The target is orotate phosphoribosyltransferase from Gammaproteobacteria.

Target sequence: MSDAQHEFADFLISSDVVEFGDFTLKSGRNSPYFFNFGKLSSARLLNKAAWFYARFISENNLSPEVIFGPAYKGIPLGVAIALSLQRDFHTEVNYAFNRKEIKSYGDGGLMVGAALQHKRIVTVDDVITSGMTIDDSIKLIRAEGGLPAAYLVALDRQERGAEGPGSALQRAAARLNIDIYSITTIGHIVSCLRDAPDAQGKVRKIEIYLKEFGAE

Starting minibinder sequence: MTKIQYELNGLRIPHMAEYAEMLDDPDLSPEERKTIADFIEERRKKAGMTKEEFEEMLQEYAEEQAAKQ

Modelled complex:
Amino acid sequence: MSDAQHEFADFLISSDVVEFGDFTLKSGRNSPYFFNFGKLSSARLLNKAAWFYARFISENNLSPEVIFGPAYKGIPLGVAIALSLQRDFHTEVNYAFNRKEIKSYGDGGLMVGAALQHKRIVTVDDVITSGMTIDDSIKLIRAEGGLPAAYLVALDRQERGAEGPGSALQRAAARLNIDIYSITTIGHIVSCLRDAPDAQGKVRKIEIYLKEFGAE
Amino acid sequence: MTKIQYELNGLRIPHMAEYAEMLDDPDLSPEERKTIADFIEERRKKAGMTKEEFEEMLQEYAEEQAAKQ
Repeated sequence: MSDAQHEFADFLISSDVVEFGDFTLKSGRNSPYFFNFGKLSSARLLNKAAWFYARFISENNLSPEVIFGPAYKGIPLGVAIALSLQRDFHTEVNYAFNRKEIKSYGDGGLMVGAALQHKRIVTVDDVITSGMTIDDSIKLIRAEGGLPAAYLVALDRQERGAEGPGSALQRAAARLNIDIYSITTIGHIVSCLRDAPDAQGKVRKIEIYLKEFGAE
Repeated sequence: MTKIQYELNGLRIPHMAEYAEMLDDPDLSPEERKTIADFIEERRKKAGMTKEEFEEMLQEYAEEQAAKQ
């Protein structure tokens, strides 16, 4: 685990974005943890999260021309990342996002922000599970003439999908012919928890869960 | 189903060859042409295809599209 991955995992734990308990996922699985990006509701926390995404984009040379944030959760995230790229990494990028309904006045259409046509688009999201699907995002980007260069999420849960082998992230990348990155993984979260006081119960529950449902 | 989901259900994930077809647009600026070309090369490499395999794929795709007429 790199220092950068460790730092982000620590941030997710300390900001309570990773919640521990007994959660029923949409898949029907009972998970000992839940990823709740809604915990990043202050300007300070959102700005910090966005900095981690921007650093990842910069260090991995994803070379976005436009940051796309799928509605609704991706909208504030995408804008914050674009601001951080310019401010902290001296990378000029534009941003865009979608509406969920066609606007009946003004400039019309589903898109807000920069034009996507012929541009490298990096899409940002909290996880690969809810809201507008990664498939829908890629379809929208292509319908707008954009080049879907990468999809970046905060966390890879590293779980088998119900529909076959490999993680949901791996399966989507193959299906969509796009690079999908995660800044960190549940394995990195577990590693950070082992270093934290009073975390043995949480680590044990997650390890048992991943023994049953983990990819690989 | 949201309205955007409904409108997108009729769209498909593009075939890799469709990115190459973008280069047929005569109105592309040199910068746009380079961006698209670099993107296509990136996709080819990530798919594990040699340049020869990629060209064969493009030819097969073109033949399939012609047969649908």

All structures and binding effects described here are predicted by computation, and none has been measured.

## Design 1: G10R

Binder residue G10, in helix 1, makes no steady contact with the target. The G10R variant's predicted grip is tighter than the starting design's, and it becomes the parent on which further substitutions are made. R10 has no lasting contact either, but the pose shifts: binder R12 now packs against target A174 and N177, and binder H15 hydrogen-bonds to the backbone of target R175. The benefit seems indirect, perhaps because replacing a flexible glycine steadies the helix.

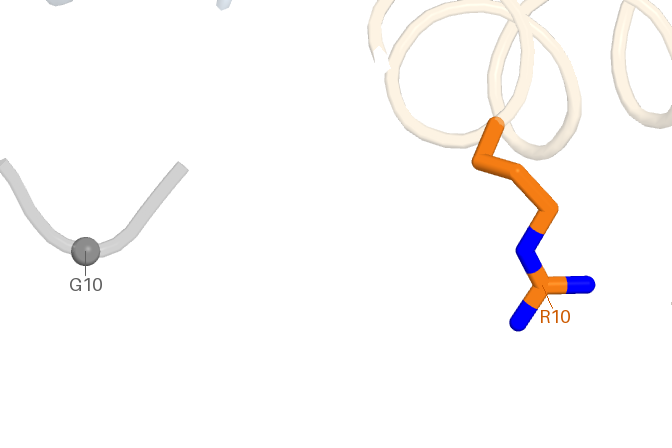
G10R, with the old binder laid onto the new pose, the old residue gray and the new orange; target residues, blue in the close-ups, are too distant to appear. Only one of the repeated predictions is pictured each time, with dashes for its possible hydrogen bonds; the text follows the consensus of the predictions, so the two can differ.

## Design 2: Y19F

Y19, in binder helix 1, hydrogen-bonds to target R142 and rests against L147 and P148. With Y19F in place, the binder is predicted to match the parent, which is retained. F19 packs against all three residues, while binder E18 gains a salt bridge to R142. The hydroxyl appears dispensable when the ring remains.

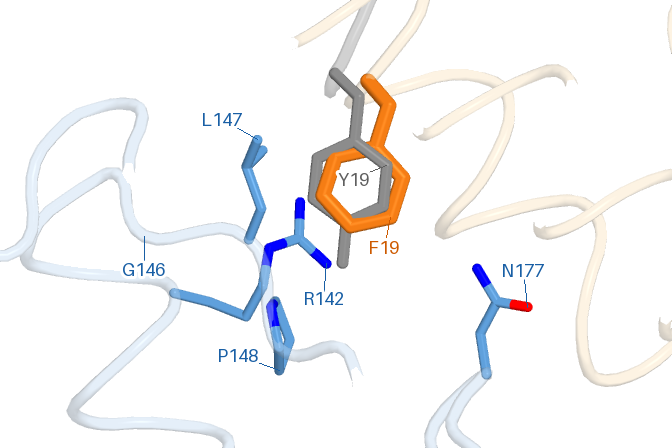
Y19F beside target R142, G146, L147, P148 and N177.

## Design 3: R12G

Binder R12 lies against target A174 and N177. Following R12G, the target is expected to be bound about as well as by the parent, which stays. G12 only grazes N177 and binder H15 loses its bond to target R175, but the binder gains a backbone hydrogen bond between its R10 and target N177. These changes may offset one another, leaving the arginine side chain inessential here.

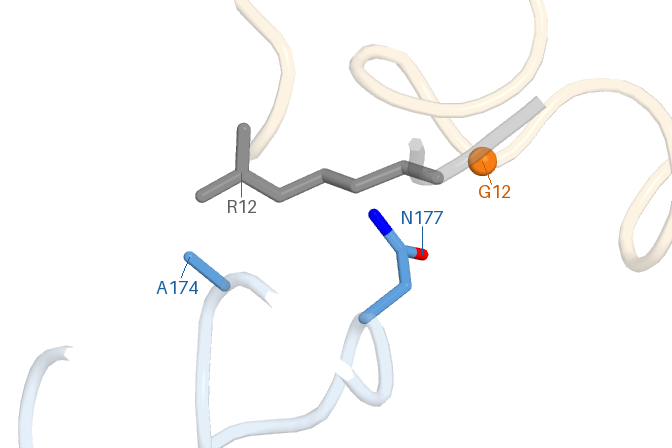
R12G beside target A174 and N177.

## Design 4: E42Q

E42, in binder helix 2, forms a salt bridge with target R120 but also sits near the like-charged D179. Predicted binding suffers with E42Q, and the substitution is dropped. Q42 still hydrogen-bonds to R120, though without a charge. The attraction to R120 is apparently worth more than relief from the repulsion of D179.

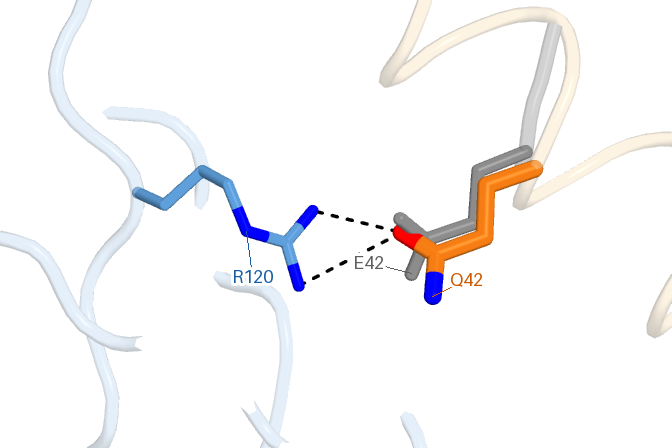
E42Q beside target R120.

## Design 5: E18Q/D25G

Binder E18, in helix 1, brushes target R142, and D25, in the binder's loop, brushes target H118. In the model, binding after E18Q/D25G falls far below that of the parent, which is kept. The binder takes a different pose, with Q18 hydrogen-bonded to target Q170 and G25 making no steady contact. Lost charge or a looser loop could be responsible, but the two substitutions cannot be separated.

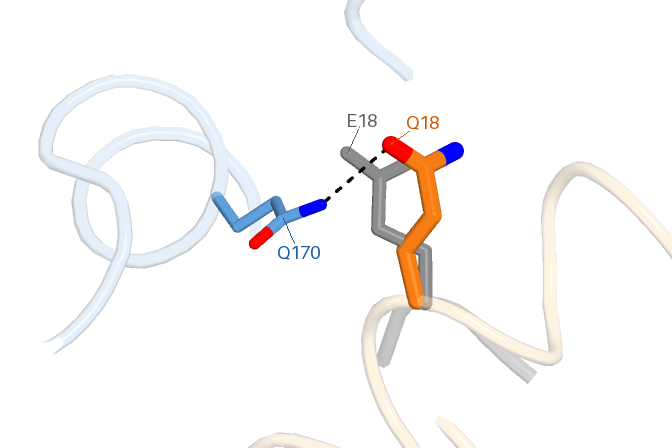
E18Q and target Q170, with the old binder laid onto the new pose.

## Design 6: I36A

I36, in binder helix 2, packs against target H118. Introduced into the parent, I36A impairs predicted binding and is not carried forward. A36 makes only glancing contact with target L147, and binder E32 loses its hydrogen bond to H118. Alanine is probably too small to support the packing around this histidine.

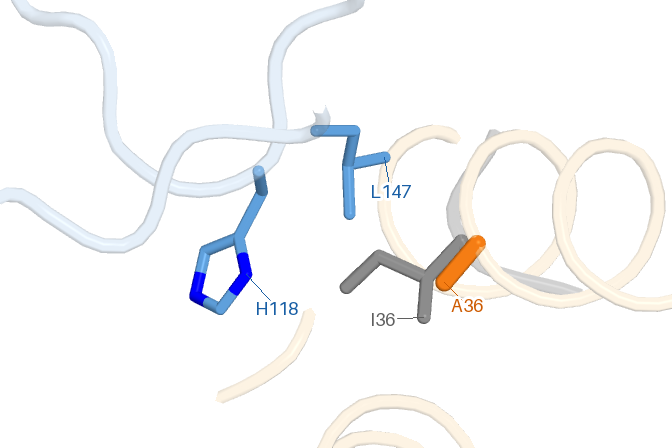
I36A beside target H118 and L147.

## Design 7: R43Q/K46I

Binder R43 and K46, in helix 2, both form salt bridges with target D179. R43 also packs against target I178 and hydrogen-bonds to the backbone of N177. The modelled grip of R43Q/K46I is looser than the parent's, so neither is adopted. Q43 scarcely reaches N177 and D179, while I46 rests on D179 without balancing its charge. Losing both salt bridges is a likely cause, though each substitution's share is unknown.

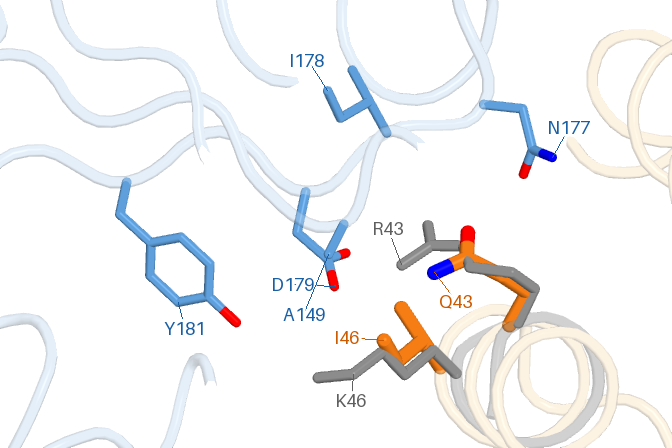
R43Q/K46I beside target A149, N177, I178, D179 and Y181.

## Design 8: M16L

M16, in binder helix 1, lightly touches target N177. With M16L in place, the binder performs about as well as the parent in the prediction, and methionine stays. L16 packs more fully against N177, and binder E18 pairs with target R142, without evident benefit. Either hydrophobic side chain seems adequate.

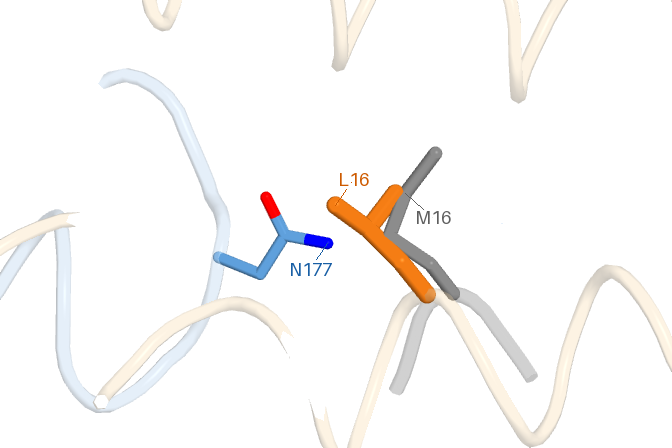
M16L beside target N177.

## Design 9: M16G/F39I

Whereas binder M16 only skims target N177, F39 in helix 2 lies across target L147, P148 and A149. Following M16G/F39I, the target is predicted to be bound far less well, and the parent stands. No reliable pose emerges, so new contacts cannot be assigned. Isoleucine may fail to cover the nonpolar patch beneath the ring, glycine may destabilize helix 1, or both.

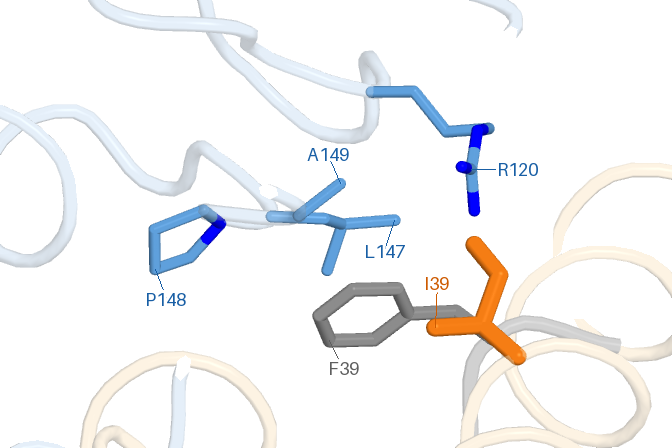
F39I near target R120, L147, P148 and A149, with the variant laid onto the parent's pose.

## Design 10: I4E

Binder I4, early in helix 1, lay against target K100 and L110 in the starting design but has no steady contact in the parent. Predicted binding improves with I4E, and this design becomes the parent. E4 itself just grazes target P165, while binder L11 gains packing on target R175 and binder E18 a salt bridge to R142. Both contacts also appeared with the neutral Y19F, so they do not explain the gain. Glutamate may simply suit an exposed position near a helix's amino terminus.

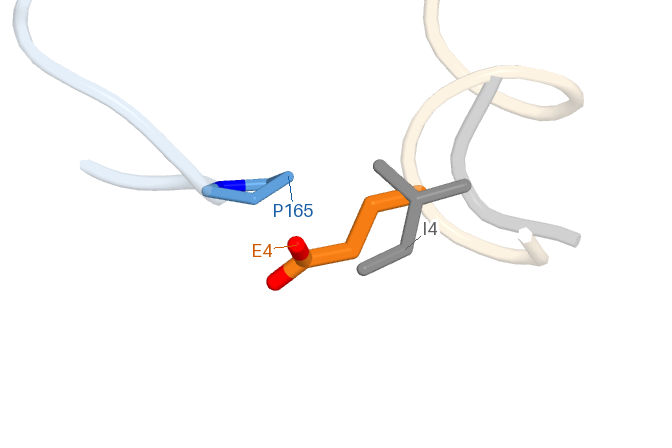
I4E beside target P165.

## Design 11: H15V/A20I

Binder H15 hydrogen-bonds to target R142 and the R175 backbone and packs against R142, L176 and N177. A20, also in helix 1, has no steady target contact. According to the model, binding moves upward after H15V/A20I, and both substitutions enter the parent. V15 packs against R142 and N177 without the hydrogen bonds, and I20 remains off the interface. Binder L11 now reaches target R171, while binder R12 gains a backbone hydrogen bond and M16 gains packing, both with target N177. Helix 1 may be seated better, though neither substitution alone can be credited.

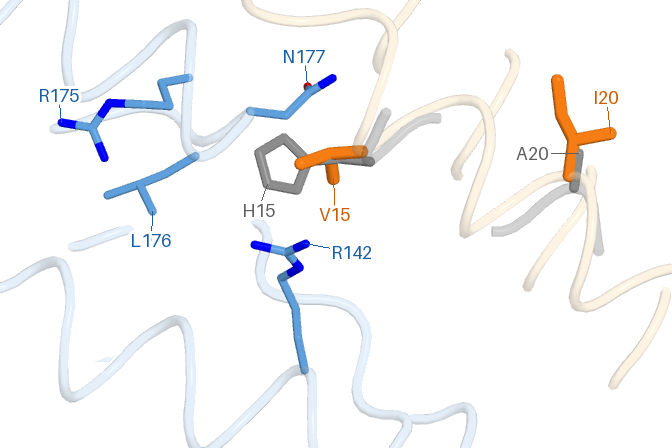
H15V/A20I, with target R142, R175, L176 and N177.

## Design 12: R12P/V15H

Binder R12 contacts target A174 and N177, including that backbone hydrogen bond, and V15 rests on target R142 and N177. Placed in the parent, R12P/V15H severely impairs computed binding and is discarded. H15 regains its bond to R142, but P12 keeps only packing on N177, and binder L11 loses target R171, A174 and R175. Since histidine served in earlier parents, proline distorting the helix is the likelier cause, although it is not tested alone.

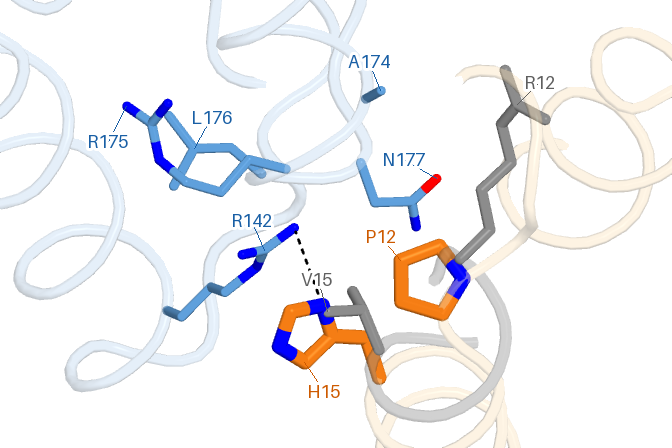
R12P/V15H beside target R142, A174, R175, L176 and N177.

## Design 13: I36N

Binder I36 still rests against target H118. The I36N variant is predicted to hold the target more loosely, and isoleucine is retained. N36 hydrogen-bonds to H118 and packs against target L147, but binder E32 loses its own bond to H118, and binder R12 loses contact with target N177. Taken with I36A, this suggests a need for nonpolar bulk that a new hydrogen bond cannot replace.

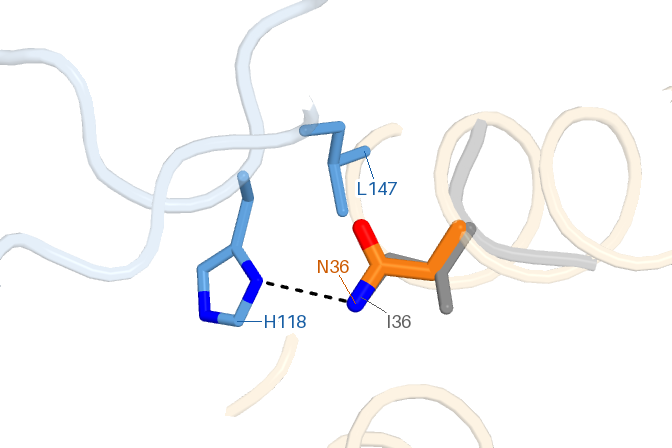
I36N beside target H118 and L147.

## Design 14: L11V

Binder L11 packs against R171, A174 and R175 on a target helix. With L11V in place, the binder is expected to underperform the parent, which is unchanged. V11 reaches only R175, binder L8 loses target A174, and binder R12 loses its backbone bond to target N177. Valine is probably too short to span this surface.

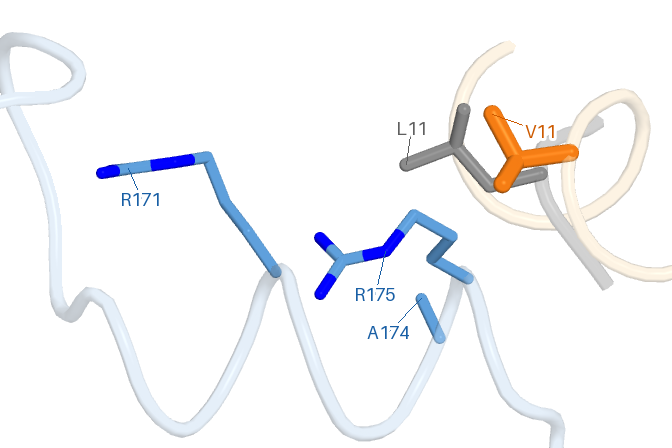
L11V beside target R171, A174 and R175.

## Design 15: R12I/R43K

Binder R12 meets target A174 and N177, while binder R43 hydrogen-bonds to the backbone and side chain of N177, packs against I178 and pairs with D179. Following R12I/R43K, predicted binding is much weaker, and the parent is kept. K43 preserves the salt bridge, but both new residues merely pack against N177, and binder L8 and L11 lose contact with target R171. The missing hydrogen bonds to N177 plausibly matter, although the loss cannot be assigned to either substitution.

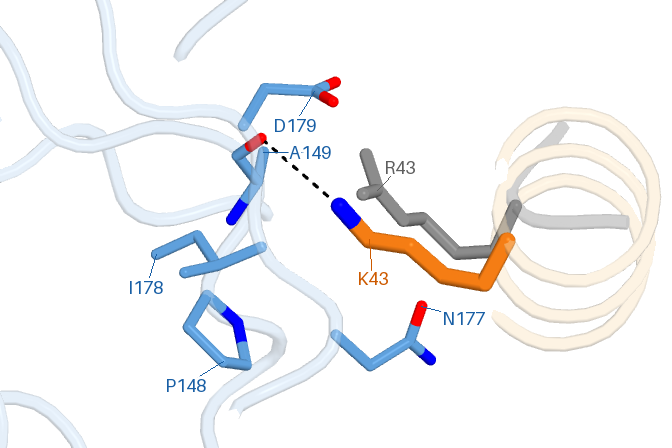
R43K beside target P148, A149, N177, I178 and D179.

## What the target favors

The best design overall is design 11, which carries I4E/G10R/H15V/A20I. It is predicted to bind far better than the starting design, with a confidently modelled interface.

Final sequence: MTKEQYELNRLRIPVMAEYIEMLDDPDLSPEERKTIADFIEERRKKAGMTKEEFEEMLQEYAEEQAAKQ

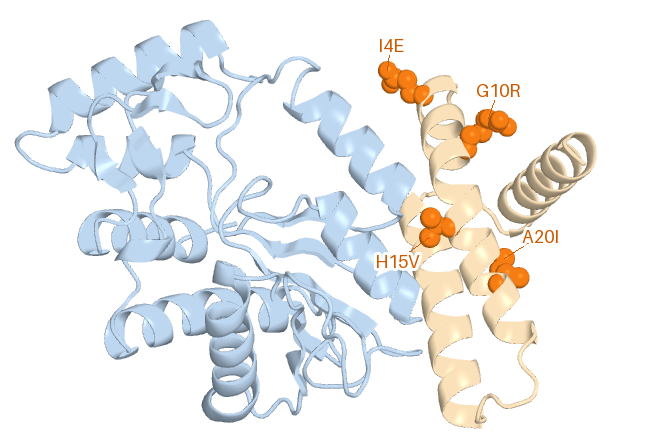
The final complex, with the target pale blue, the binder pale orange and side chains that differ from the start shown as orange spheres.

On binder helix 1, the predictions favor leucine's reach at position 11, against target R171, A174 and R175. They also favor V15 against target R142 and N177, introduced together with I20, as well as E4 and R10, which make little or no contact. Position 19 accepts either tyrosine or phenylalanine beside target L147, and position 16 either methionine or leucine.

On helix 2, they favor nonpolar bulk at position 36 against target H118 and a negative charge at 42 facing target R120. Paired substitutions suggest, less firmly, keeping aromatic F39 over target L147, P148 and A149, and keeping R43 and K46 at target D179, with the arginine also bonding to N177.

The changes to avoid are shortening the side chains at 11 or 36, making 36 polar and neutralizing these salt bridges. Proline at 12 and the E18Q/D25G pair also look unfavorable in the predictions.